# Designing a nanobody against RQC P-site tRNA stabilizing factor

The nanobody covers a surface of RQC P-site tRNA stabilizing factor made of valine-rich strands, a short stretch of helix, and a loop that mixes hydrophobic and basic side chains. All structures and binding outcomes here are computer predictions, not measurements.

Target sequence: MRVDKFLKVSRLIKRRTVAKDVSEQGRVLINGREAKPSSAVKVGDEITVQFGQKLVTVRVERLAESTRKEEASSLFTVVKEEPIARDNGLDFLS

Starting nanobody: EVQLVESGGGLVQAGGSLRLSCAASGSLSTNGILRWYRQAPGKQRELVASITGIGRTDYVDSVKGRFTISRDNAENTLYLQMNSLKPEDTAVYYCWDWRGFIDGDDYWGQGTQVTVSS

Folding the sequences together gives this model.
């Protein structure tokens, strides 16, 4: 499955414009390697998304062509979230 | 909508222990991130501890070895066990729930006061 589709179906990034921006700007890693929007993901892969001043890493739990809103979070599990600017633990302050 | 309510705060002598609880009105995140933050008077709110959906825990250096974050999904409750308390641990402690949606909302509790006397 394409990573851009996974981000959309999982609602990991809810806003369409944000999902497109992070995918096209090379702000997505798959297993630590820079990815394109068309890059493939599989169950067990780790996806890292850079959004503003933070990095979010998720593990792919399952793949689905579509999901209900209330089930979308079941496609992934958050592994970690880290600030890029070395602000240790205040991820909502910038 | 999730409402978070902290409890277990209070006054304790230095070297003592407290266990904080955070209960949710709905359910706590199972796949996202849960955290404890604290804010001392005149200071910015700081991260204390976090636990991810896969069970990875992280702590600020000043509390490592003294504090333990945990959760009980059956009781829908997040905990912070605080041992060997110091006066510098005095703060309002907040629980925090993030569902993992990168541009989604996080949820905050109203806080519970912890005061450590020398």
């Amino acid at each position: 499955m394409r990573v851009d589709k996974f981000l959309k179906v999982s609602r990991l990034i809810k806003r369409r414009t944000v999902a497109k921006d992070v995918s096209e700007q090379g702000r997505v890693l798959i297993n630590g390697r820079e990815a394109k929007p068309s890059s493939a993901v599989k169950v067990g892969d780790e996806i890292t998304v850079q959004f503003g001043q933070k990095l979010v890493t998720v593990r792919v739990e399952r793949l689905a062509e579509s999901t209900r809103k209330e089930e979308a979070s079941s496609l992934f599990t958050v592994v970690k979230e880290e600030p890029i600017a070395r602000d240790n633990g205040l991820d909502f302050l910038s | 909508e999730v409402q978070l309510v902290e409890s277990g705060g209070g006054l304790v002598q230095a070297g003592g222990s407290l266990r904080l609880s955070c209960a949710a009105s709905g359910s706590l995140s199972t796949n996202g991130i849960l955290r404890w933050y604290r804010q001392a008077p005149g200071k910015q709110r700081e991260l204390v501890a976090s636990i991810t959906g896969i069970g990875r825990t992280d702590y600020v250096d000043s509390v490592k070895g003294r504090f333990t974050i945990s959760r009980d999904n059956a009781e829908n409750t997040l905990y912070l066990q605080m041992n060997s308390l110091k006066p510098e641990d005095t703060a309002v402690y907040y629980c925090w729930d993030w569902r993992g949606f990168i541009d989604g909302d996080d949820y905050w509790g109203q806080g519970t006061q912890v005061t450590v006397s020398s």

Residues are numbered sequentially along each chain, not by an antibody scheme. Every substitution is made in the binder and judged against the template, the best design so far.

## Trial 1

How does p.Ile54Phe + p.Ile102Val fare?

Prediction: The pair ranks far worse. In the template, binder Ile54 in CDR2 rests on target Thr77 and Val79, while Ile102 in CDR3 sits against target Leu12, Ile13, Val49, Phe51 and Val56. The variant cannot be placed reliably, and neither substitution can be blamed alone.

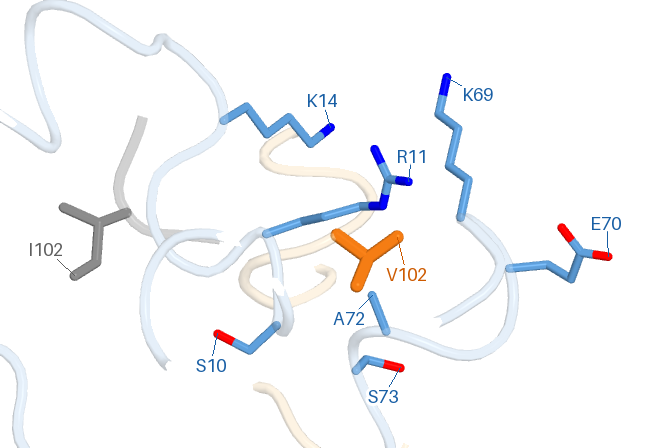
The p.Ile102Val overlay shows the old side chain in gray, the new in orange, and target residues, including Arg11, Lys14 and Ser73, in blue. The close-ups each come from a single predicted structure, whose polar contacts are dashed; the description keeps to bonds found in a majority of the models.

## Trial 2

What does p.Phe101Leu do?

Prediction: It is expected to reduce affinity. Binder Phe101 in CDR3 contacts target Arg11, Ser73 and Phe76. Leucine's placement is uncertain, but it may lack the broad aromatic face these contacts need.

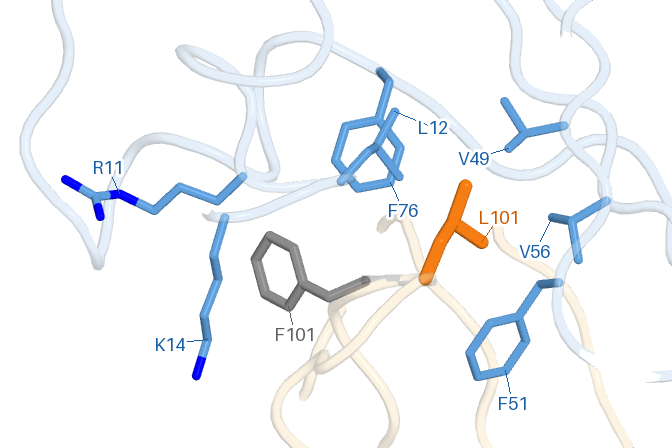
The p.Phe101Leu site appears with target Arg11, Leu12, Phe51 and Phe76.

## Trial 3

What about p.Phe101Trp?

Prediction: This variant comes out far behind, with no dependable binding geometry. Since both a smaller aliphatic residue and a larger aromatic one lose, phenylalanine's particular shape probably matters.

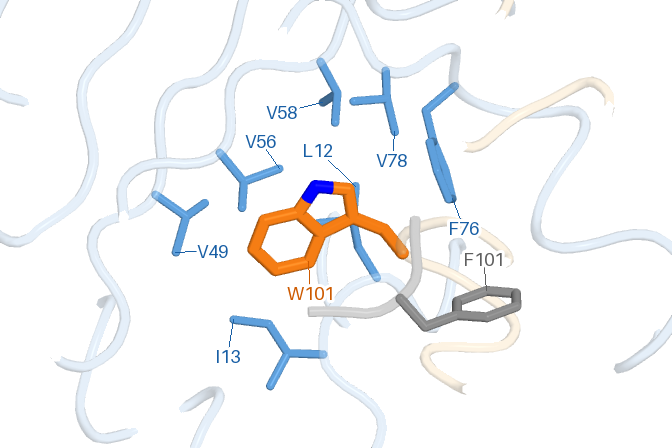
An overlay shows p.Phe101Trp with target Leu12, Val56 and Phe76.

## Trial 4

How does p.Thr52Ser compare?

Prediction: It ranks far worse. Binder Thr52 in CDR2 leans on target Val79. Serine keeps the hydroxyl but drops a methyl group, which may cost packing, although its contacts are unresolved.

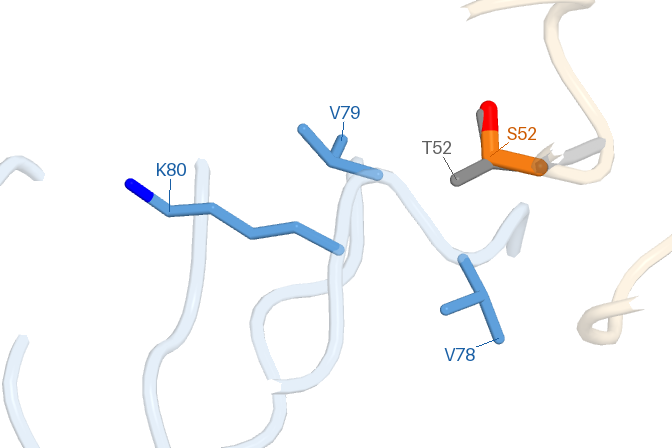
The p.Thr52Ser overlay includes target Val78, Val79 and Lys80.

## Trial 5

What follows from p.Ile33Ala + p.Ile102Met?

Prediction: A much weaker binder is expected. Binder Ile33 in CDR1 lies against target Val78 and Glu81. Alanine shortens that side chain, while methionine makes binder position 102 more flexible. Either could contribute, and no trustworthy complex emerges.

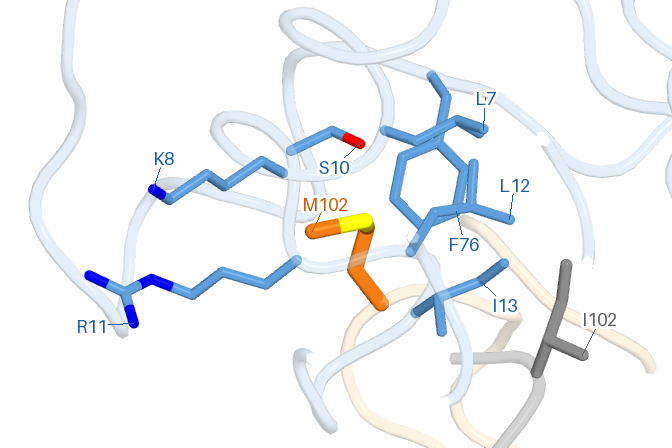
The p.Ile102Met overlay includes target Arg11, Leu12, Ile13 and Phe76.

## Trial 6

Where does p.Gly100Glu rank?

Prediction: Far behind the template. Binder Gly100 in CDR3 only grazes target Leu12, Phe76 and Val78. The variant's position is uncertain, but a charge may suit these nonpolar neighbors poorly, or the loop may need glycine's flexibility.

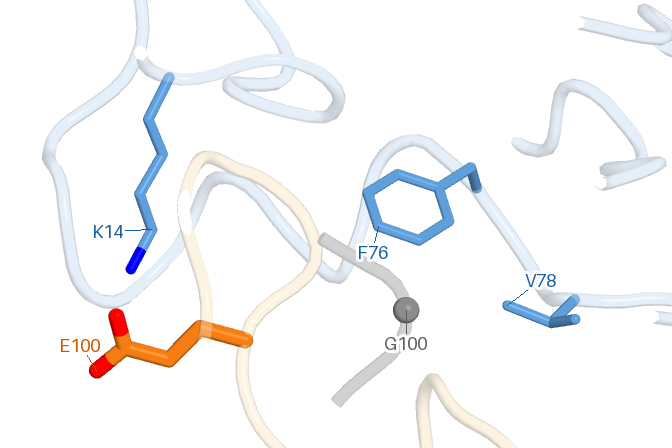
An overlay places p.Gly100Glu beside target Lys14, Phe76 and Val78.

## Trial 7

What is the effect of p.Ile102Leu?

Prediction: It is expected to reduce affinity sharply. Besides its hydrophobic contacts, binder Ile102 makes a backbone hydrogen bond with target Leu12. Leucine, equal in size but differently branched, yields no convincing arrangement, so hydrophobicity alone seems insufficient.

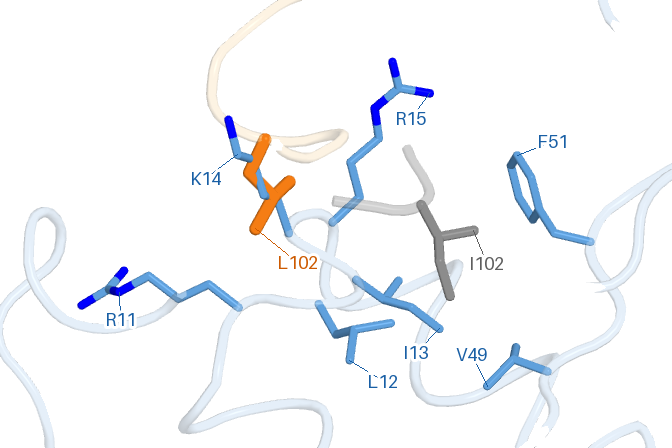
The p.Ile102Leu overlay includes target Leu12, Ile13, Val49 and Phe51.

## Trial 8

How does p.Arg99Lys fare?

Prediction: It ranks far worse. Binder Arg99 in CDR3 merely brushes target Phe76, and lysine keeps the charge. The variant has no reliable placement, and the contacts do not explain the loss.

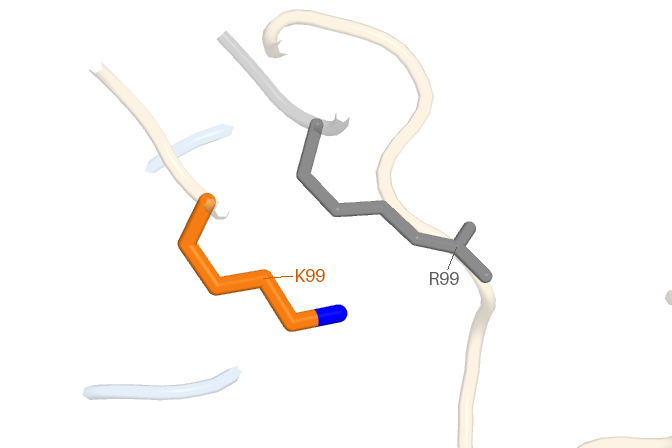
The p.Arg99Lys site has no target residue near enough to draw.

## Trial 9

What does p.Ile102Asn do?

Prediction: It is expected to enhance affinity and becomes the template. Binder Asn102 gives up isoleucine's packing against target Leu12, Val49, Phe51 and Val56. It hydrogen-bonds to the backbone of target Arg11, Leu12 and Lys14, and rests against Ile13 and Lys14.

The binder also shifts: its Phe101 leaves target Arg11, meets Leu12 and Ile13, and gains a backbone hydrogen bond with Leu12. Asparagine's amide can both donate and accept hydrogen bonds, which probably suits the target loop's backbone as isoleucine and leucine cannot.

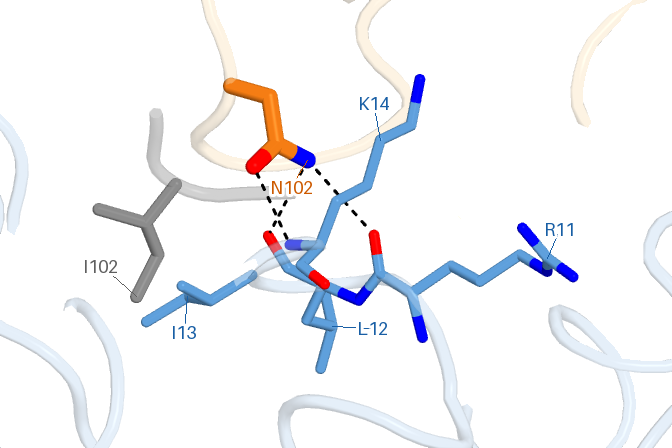
An overlay shows p.Ile102Asn with target Arg11, Leu12, Ile13 and Lys14.

## Trial 10

How does p.Trp98Tyr compare?

Prediction: It comes out far behind. Binder Trp98 in CDR3 lies against target Val56. Tyrosine's smaller ring may cover that valine less well, though the new geometry is too uncertain to tell.

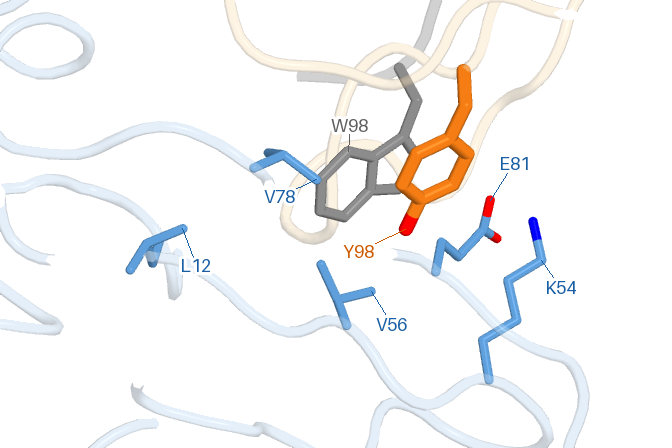
The p.Trp98Tyr site appears with target Lys54, Val56 and Val78.

## Trial 11

What follows from p.Ile33Leu + p.Thr52Pro?

Prediction: A large drop in affinity is expected. Binder Ile33 now contacts target Val56, Val78 and Glu81, while binder Thr52 hydrogen-bonds to the backbone of target Val78 and Val79. Leucine changes the branching, and proline has neither a hydroxyl nor a backbone NH. No clear arrangement emerges, and the two effects cannot be separated.

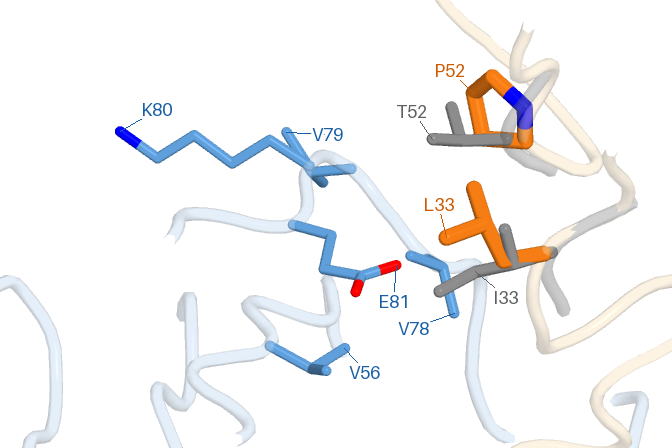
An overlay shows p.Ile33Leu + p.Thr52Pro with target Val56, Val78, Val79 and Glu81.

## Trial 12

Where does p.Gly53Ile + p.Arg99Lys rank?

Prediction: Far worse than the template, with its placement unresolved. Binder Gly53 in CDR2 pairs its backbone with that of target Val78, and isoleucine might crowd this approach. However, p.Arg99Lys alone lost heavily on the earlier template, so isoleucine's share is unknown.

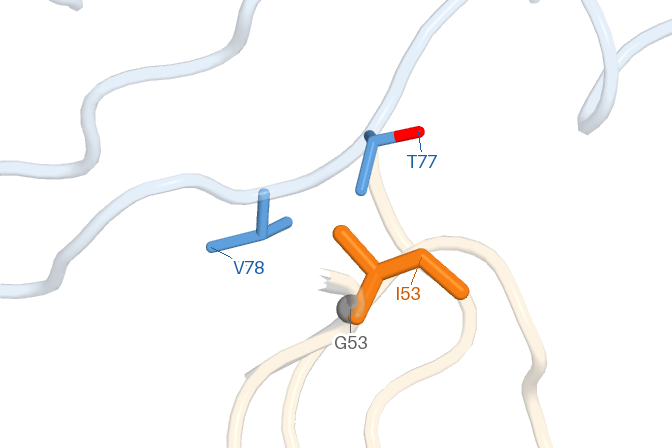
The p.Gly53Ile overlay includes target Thr77 and Val78.

## Trial 13

How does p.Thr52Tyr + p.Ile54Ala fare?

Prediction: The pair comes out ahead and is carried forward. Binder Tyr52 loses threonine's hydrogen bonds but extends its packing from target Val78 and Val79 to Lys80 and Glu81. Binder Ala54 releases target Thr77 while keeping the Val79 contact and a backbone hydrogen bond with Val78. Wider coverage of the strand may explain the gain, but this trial cannot apportion it.

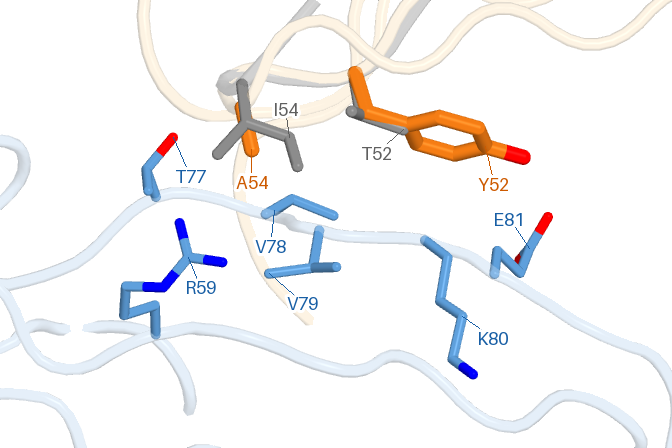
The p.Thr52Tyr + p.Ile54Ala sites appear with target Arg59 and Thr77 through Glu81.

## Trial 14

What is the effect of p.Asn31Ile + p.Phe101Val?

Prediction: This is expected to be a much weaker binder. Binder Asn31 in CDR1 hydrogen-bonds to the backbone of target Ser73 and Phe76, which isoleucine's side chain cannot do. Binder Phe101 now occupies the target's Leu12, Ile13, Val49, Phe51 and Val56 patch, which valine would probably underfill. Either loss could matter, and the variant's contacts remain undetermined.

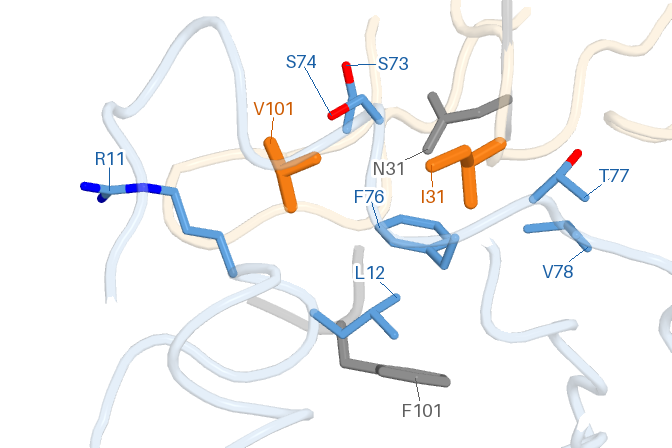
An overlay shows p.Asn31Ile + p.Phe101Val with target Leu12, Ser73, Phe76 and Val78.

## Trial 15

What does p.Arg56Tyr do?

Prediction: It ranks about the same, so the template keeps arginine. Binder Arg56 in CDR2 skims target Val79 and Lys80, whereas tyrosine settles against Val79. That extra contact apparently adds little.

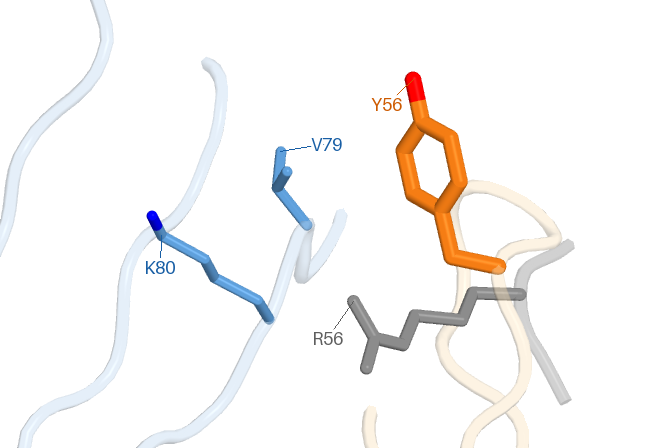
The p.Arg56Tyr site appears with target Val79 and Lys80.

## Trial 16

How does p.Arg35Lys compare?

Prediction: It ranks better and joins the template. Binder Lys35 in CDR1 keeps arginine's salt bridge to target Glu81 but also lies near the positive target Lys54. That would ordinarily be unfavorable, so the contacts leave the gain unexplained.

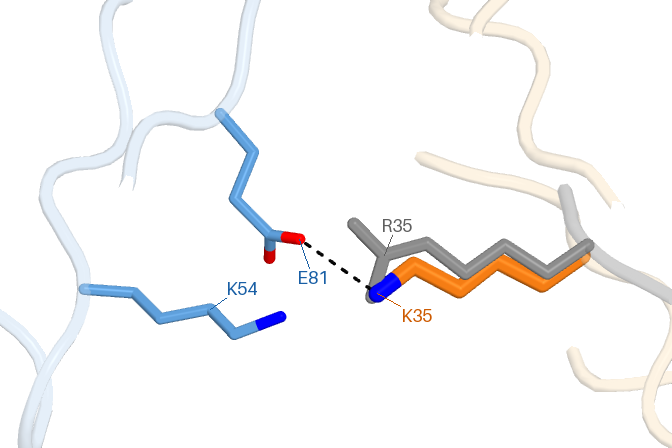
The p.Arg35Lys site appears with target Lys54 and Glu81.

## Trial 17

What follows from p.Asp105Ser?

Prediction: Reduced affinity is expected. Binder Asp105 in CDR3 lightly touches target Arg11, Leu12 and Lys14. Serine makes no lasting contact, and binder Asn102 loses its hydrogen bond to the backbone of target Leu12. Aspartate's negative charge may help hold CDR3 beside this basic loop.

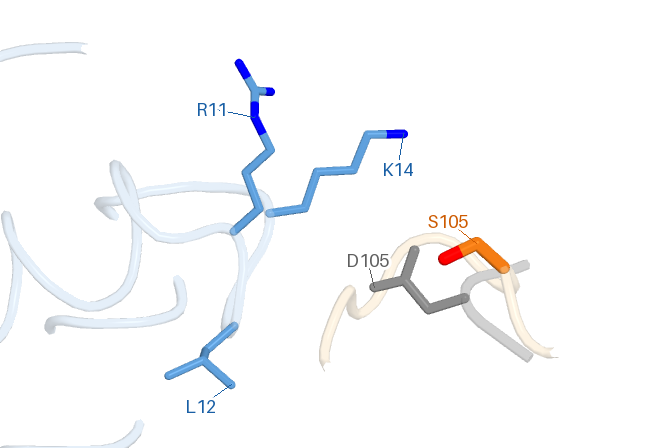
The p.Asp105Ser site appears with target Arg11, Leu12 and Lys14.

## Trial 18

Where does p.Tyr52Thr rank?

Prediction: It falls far behind. Binder Tyr52 spans target Val78 through Glu81, and restoring threonine leaves no credible complex. This isolates tyrosine as important alongside binder Ala54 and Lys35, probably through its broader packing.

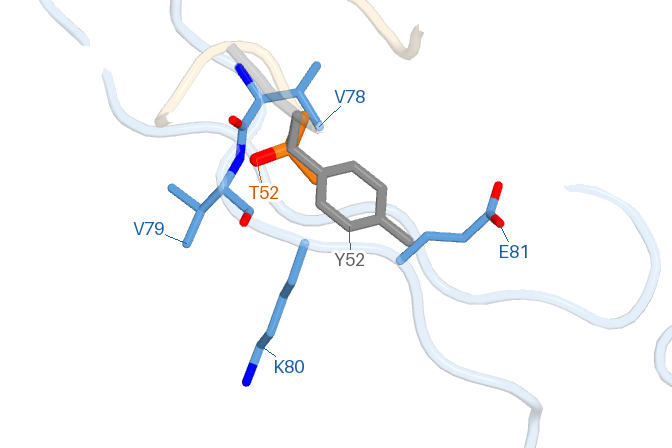
The p.Tyr52Thr overlay includes target Val78 through Glu81.

## The resulting design

The best design carries p.Arg35Lys + p.Thr52Tyr + p.Ile54Ala + p.Ile102Asn. It ranks far better than the starting nanobody, and its interface is predicted with confidence.

Final sequence: EVQLVESGGGLVQAGGSLRLSCAASGSLSTNGILKWYRQAPGKQRELVASIYGAGRTDYVDSVKGRFTISRDNAENTLYLQMNSLKPEDTAVYYCWDWRGFNDGDDYWGQGTQVTVSS

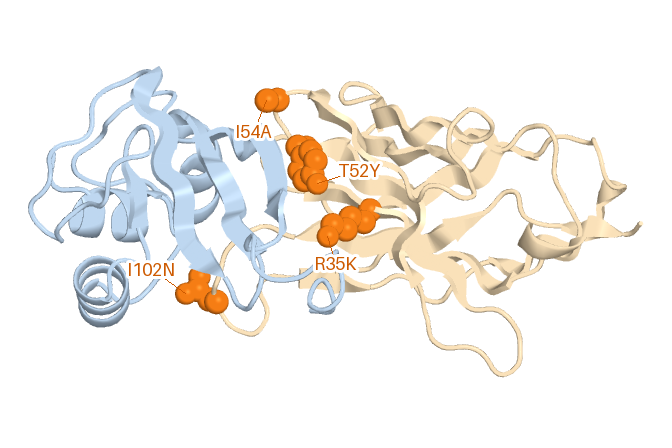
The whole complex shows the target in pale blue and the binder in pale orange, with side chains that differ from the start as orange spheres.

## What this target wants from a binder

The predictions favor hydrophobic packing flanked by hydrogen bonds to the target's backbone. In binder CDR3, that means phenylalanine at 101 on the nonpolar patch, tryptophan at 98 against target Val56, and asparagine's amide at 102 facing the target's Arg11 to Lys14 loop, with acidic binder Asp105 nearby.

Along the target's Phe76 to Glu81 strand, the favored binder pairs backbone to backbone with target Val78 through its Asn31, Gly53 and Ala54. It adds packing from Ile33 and a broad tyrosine ring at 52, and its Lys35 forms a salt bridge with target Glu81.

The predictions argue against resizing binder Trp98 or Phe101, shrinking residue 52, placing glutamate at 100, returning to an aliphatic side chain at 102, or replacing Asp105 with serine. Conservative substitutions need checking site by site: exchanging arginine for lysine is favored at binder position 35 but strongly disfavored at 99.